The target is a bacterial YdhG-like domain-containing protein.

Target sequence: MANNKTVATSDSIQDFIAQIPDEQKRKDSDRLIQIMEEITGEPAVLWGPSIIGFGSYHYKYASGHEGNAPLAGFSPRKSAISLYLYICENDIDLDLKKLGKFKMSKACIYVKKLSDIHEDILIKIIKDCIVAVKIKYG

Starting binder sequence: RDLFPLAFEVALYLDQAGLLPDEQIEQIELIRETDRSITFFVVTDKGTEIIITLYNSGKTRLEVFKKGQ

All structures and binding effects described here are computed rather than measured, and may be mistaken.

## Candidate 1

Relative to the starting binder, Phe4Leu, Phe8Leu and Pro21Gln are predicted to weaken association with the target. In the binder's helix, Leu4 no longer reaches target Leu85, and Leu8 loses target Trp47 and Ile51. Loop position 21 gives up its backbone hydrogen bond with target Lys78. Reduced nonpolar burial and a looser loop could both contribute. The starting binder remains the current lead.

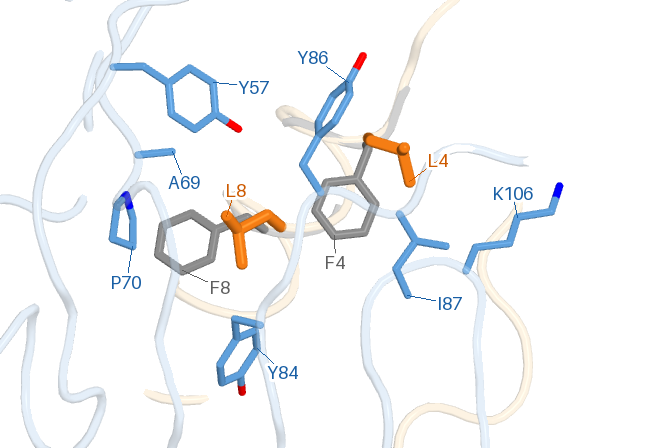
Phe8Leu and Phe4Leu near target Pro70, Tyr84 and Tyr86, with old side chains in gray, new ones in orange and target residues in blue. Throughout, dashed lines are the polar contacts of just the one model drawn; a bond that most other predictions lack is treated as absent in the text.

## Candidate 2

With the current lead as the baseline, Leu6Glu, Ala7Glu and Leu12Ile greatly lower predicted affinity. These helix positions all add target contacts: Glu6 hydrogen-bonds to Tyr61, Glu7 meets Lys106, and Ile12 reaches Lys5 and Thr6. However, binder Asp2 loses target Lys136 and Tyr137. Desolvating carboxylates at formerly nonpolar positions may cost more than the new contacts return.

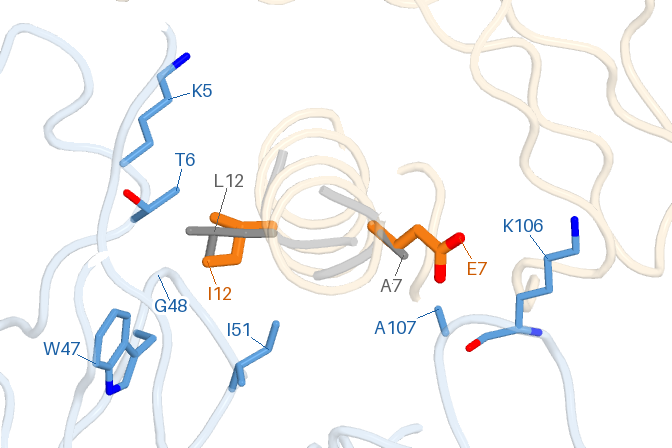
Leu12Ile and Ala7Glu with target Thr6, Trp47, Lys106 and Ala107.

## Candidate 3

In a word, the prediction for Gln24Leu is better. This loop residue trades a hydrogen bond to target Ser79 for packing against target Arg77 and Ala80, while retaining Tyr110. Leucine plausibly suits the nonpolar parts of these side chains, whereas an exposed hydrogen bond competes with water. This variant becomes the current lead.

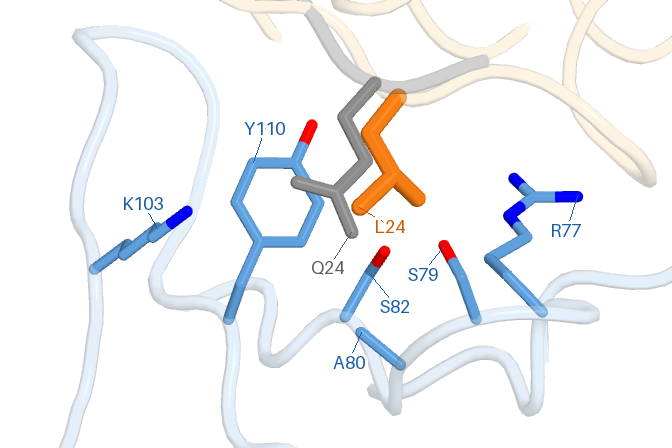
Gln24Leu with target Arg77, Ser79, Ala80 and Tyr110.

## Candidate 4

The modelled interaction of the Ile38Phe variant gains strength over the current lead. Isoleucine, in the binder's second strand, has no persistent target contact, but phenylalanine rests against target Tyr61 and His65. Its longer aromatic side chain probably bridges a gap to those rings. Binder Asn56 also gains a hydrogen bond to target His65. Ile38Phe is carried forward with Gln24Leu.

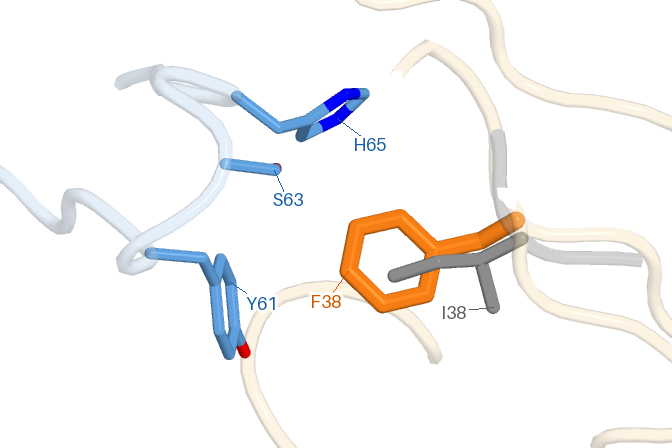
Ile38Phe with target Tyr61, Ser63 and His65.

## Candidate 5

Relative to the current lead, Asp22Gln leaves the predicted association essentially unaltered. Either loop residue only grazes target Lys78, so the negative charge appears to contribute little despite the nearby lysine. The substitution is not kept.

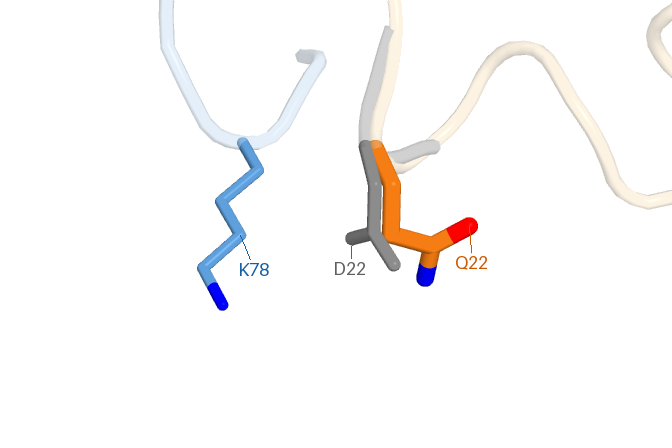
Asp22Gln beside target Lys78.

## Candidate 6

Against the current lead, Leu3Lys, Leu24His and Glu26Gln lower computed affinity. Lys3 in the helix settles against target Tyr61, His24 adds target Ser79 and Ala80, and Gln26 in the first strand stays peripheral. Meanwhile, the backbone bond between binder Pro21 and target Lys78 disappears. That loss, or the greater polarity at position 24, may outweigh the additions.

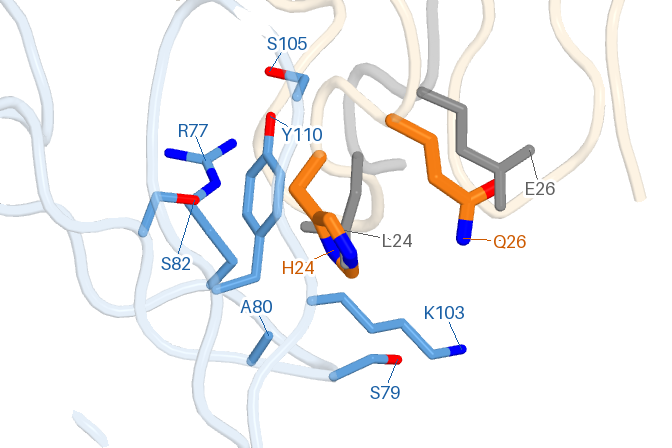
Leu24His and Glu26Gln with target Arg77, Ser79, Ser105 and Tyr110.

## Candidate 7

The predicted verdict on Leu20Tyr, Leu24Ser and Asn56Gly is much worse. All lie in binder loops. Position 20 exchanges packing against target Arg77 for a backbone hydrogen bond, and Ser24 bonds to target Ser79 but leaves Tyr110. Gly56 forfeits asparagine's hydrogen bonds to target His65 and the Ser63 backbone. The penalty probably reflects losses at several sites.

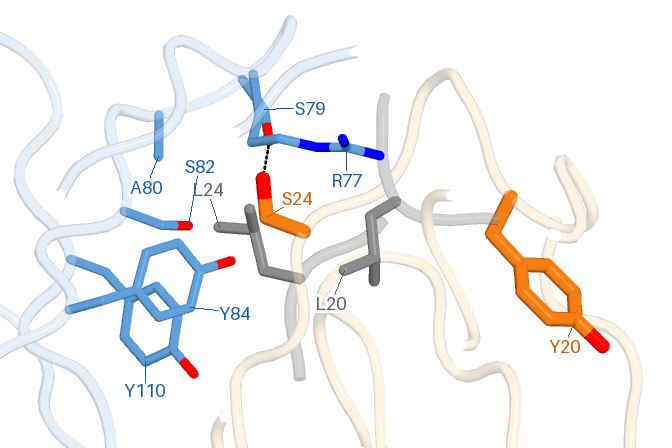
Leu24Ser and Leu20Tyr with target Arg77, Ser79 and Tyr110.

## Candidate 8

With Asp2Pro, Phe8Trp and Ile28Arg, the modelled interaction loses considerable strength against the current lead. Trp8 keeps phenylalanine's partners and bonds to the target backbone at Asn68, while Arg28 replaces packing against target Lys106 with a bond to its backbone. Near the binder's N-terminus, Pro2 cannot reproduce aspartate's hydrogen bonds to target Tyr86 and Tyr137. This is a plausible cost, although no substitution is tested alone.

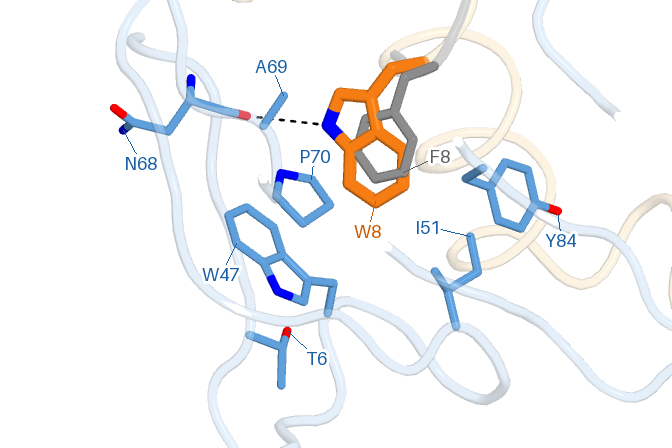
Phe8Trp with target Trp47, Ile51, Asn68 and Tyr84.

## Candidate 9

Compared with the current lead, Tyr13Thr does not appreciably alter the predicted association. This helix tyrosine only brushes target Asn4, and threonine makes no lasting contact, suggesting that the ring is dispensable. The current lead retains Tyr13.

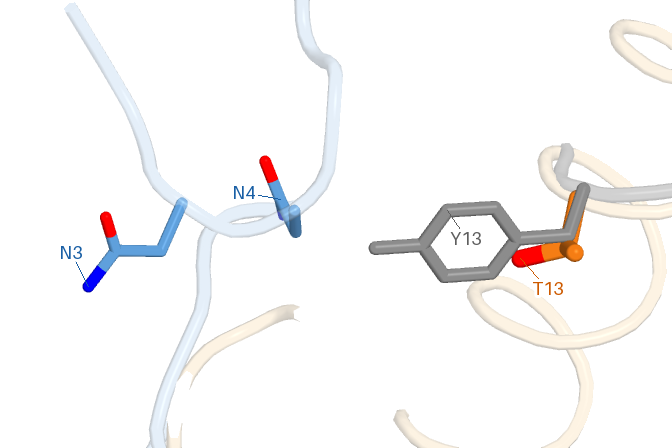
Tyr13Thr near target Asn3 and Asn4.

## Candidate 10

Taking the current lead as the baseline, Leu24Phe, Glu26Ala and Asp35His reduce expected affinity. Phe24 keeps target Arg77 and Tyr110 and adds Ala80, while binder positions 26 and 35 remain marginal. However, binder Asp15 loses its salt bridge to target Arg77, and binder Pro21 its bond to target Lys78. The bulkier ring may disturb this region, though its effect is not isolated.

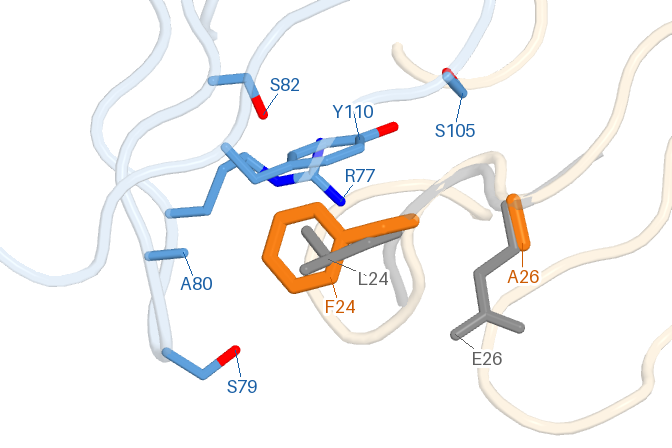
Leu24Phe and Glu26Ala with target Arg77, Ala80, Ser105 and Tyr110.

## Candidate 11

The computed effect of Ile28Glu is best summed up as neutral. Both side chains extend from the first strand to lie against target Lys106. Glutamate forms no salt bridge there, which may explain why its complementary charge brings no benefit. The current lead stands.

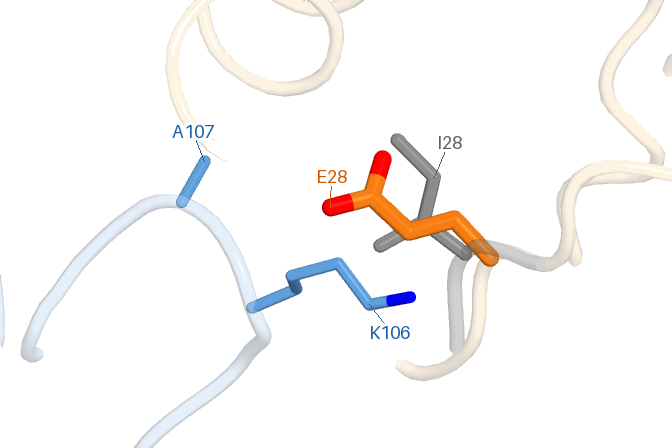
Ile28Glu with target Lys106 and Ala107.

## Candidate 12

The predicted interaction of the Leu20Asp variant loses strength against the current lead. Leucine lies against target Arg77, whereas aspartate scarcely reaches it despite the opposite charge. Binder Leu24 also loses that arginine, and binder Pro21 its bond to target Lys78. Nonpolar packing at position 20 thus seems to hold this loop in place.

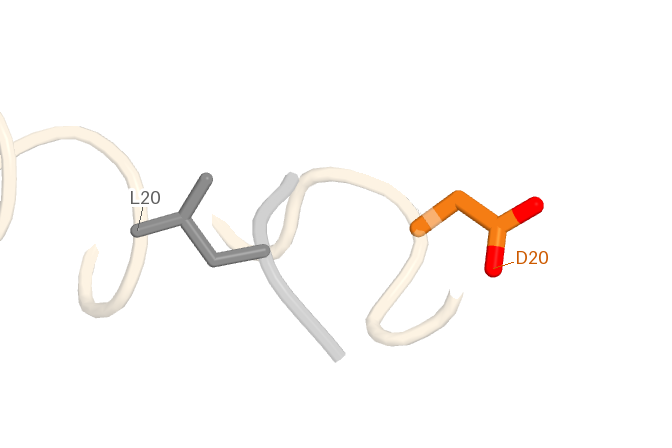
Leu20Asp, with the old binder overlaid on the new pose and no target residue close enough to be drawn.

## Candidate 13

Relative to the current lead, Asp15Lys is predicted to weaken association. This helix aspartate hydrogen-bonds to the backbone and side chain of target Ser50 and forms a salt bridge with target Arg77. Lysine bonds to target Ser50 and Ser75 but puts a positive charge beside the arginine. Replacing attraction with repulsion is the likely cause, and binder Pro21 again loses its backbone bond.

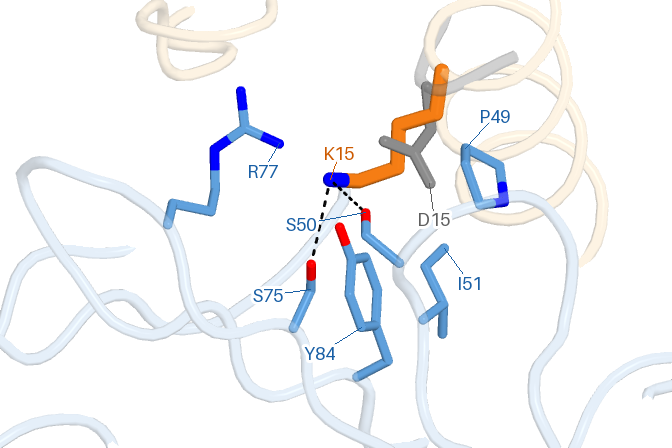
Asp15Lys with target Pro49, Ser50, Ser75 and Arg77.

## Candidate 14

Set against the current lead, Leu6Phe, Ile28Glu and Phe38Gly sharply lower predicted affinity. Phe6 adds target His65, and Glu28 now hydrogen-bonds to target Ser105 and the adjacent backbone. Gly38 abandons target Tyr61 and His65. Because Ile28Glu alone is neutral and introducing Phe38 is favorable, losing that ring is the leading explanation. Glycine may also destabilize the strand, and a cost from Phe6 cannot be excluded.

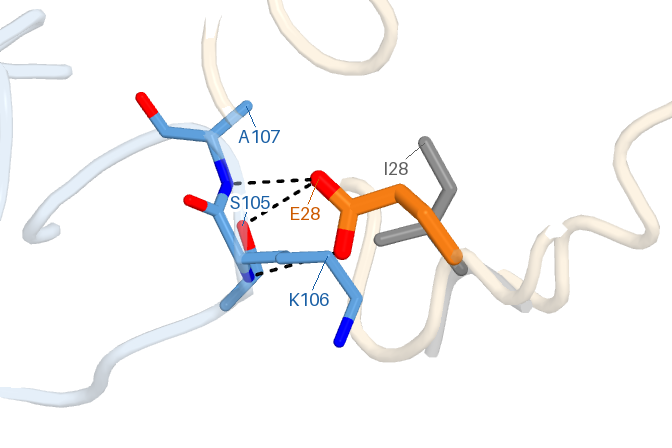
Ile28Glu with target Ser105, Lys106 and Ala107.

## Candidate 15

In a word, the prediction for Asp35Glu is neutral. Both acidic side chains only skim target Ser63 from a binder loop, and the added length changes no contacts. The substitution is not carried forward.

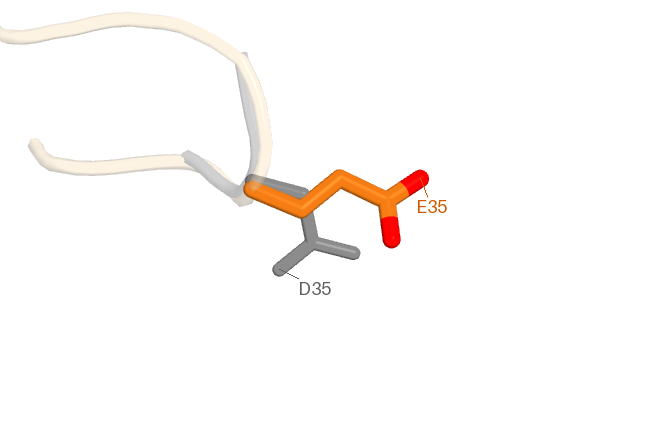
Asp35Glu, with no target residue near enough to be drawn.

## Candidate 16

With Phe4Gln, Ala7Tyr and Tyr13Arg, the modelled interaction gains strength over the current lead. Along the helix, Gln4 gives up target Leu85 and Cys88, keeps Tyr86, and both contacts Ile87 and hydrogen-bonds to its backbone. Tyr7 extends beyond target Ala107 to Lys106, while Arg13 only grazes target Ala2 and Asn4. The new bond and broader packing could each help, but their contributions cannot be separated. All three substitutions are kept.

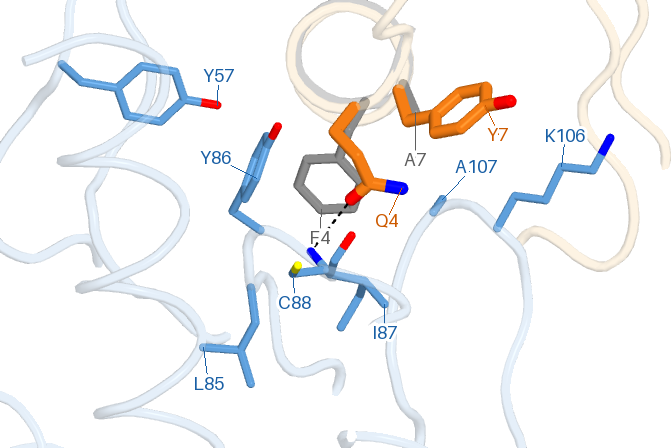
Phe4Gln and Ala7Tyr with target Tyr86, Ile87, Lys106 and Ala107.

## Resulting design and target preferences

Candidate 16 ranks highest and is predicted to bind far better than the starting binder, with a confidently modelled interface. It carries Phe4Gln, Ala7Tyr, Tyr13Arg, Gln24Leu and Ile38Phe.

Final binder sequence: RDLQPLYFEVALRLDQAGLLPDELIEQIELIRETDRSFTFFVVTDKGTEIIITLYNSGKTRLEVFKKGQ

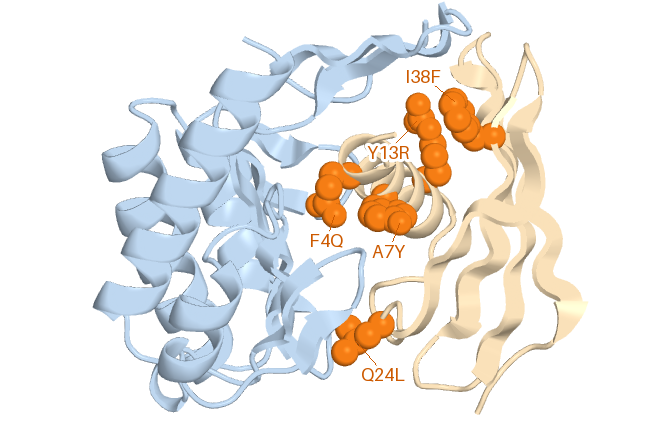
The whole final complex, with the target in pale blue, the binder in pale orange and side chains that differ from the start as orange spheres.

The predictions favor a binder helix that places Phe8 among target Trp47, Ile51, Pro70 and Tyr84, and an acidic residue at position 15 beside target Ser50 and Arg77. Binder Asp2 supplies hydrogen bonds to target Tyr86 and Tyr137, as binder Glu9 does to target Tyr59 and His65. The binder's Gln4, Tyr7 and Arg13 are supported only as a set.

Outside the helix, the models favor leucines at binder positions 20 and 24 against target Arg77, and an aromatic ring at 38 against target Tyr61 and His65. The backbone bond from binder Pro21 to target Lys78 appears worth preserving, since every candidate that loses it ranks lower. Binder positions 13, 22, 28 and 35 tolerate the single substitutions tested.

The predictions disfavor a positive charge at binder position 15 and aspartate at 20. Less certainly, because the evidence comes from combinations, they also disfavor shrinking Phe8, placing acids at 6 and 7, and removing the interacting side chains at 2, 38 or 56.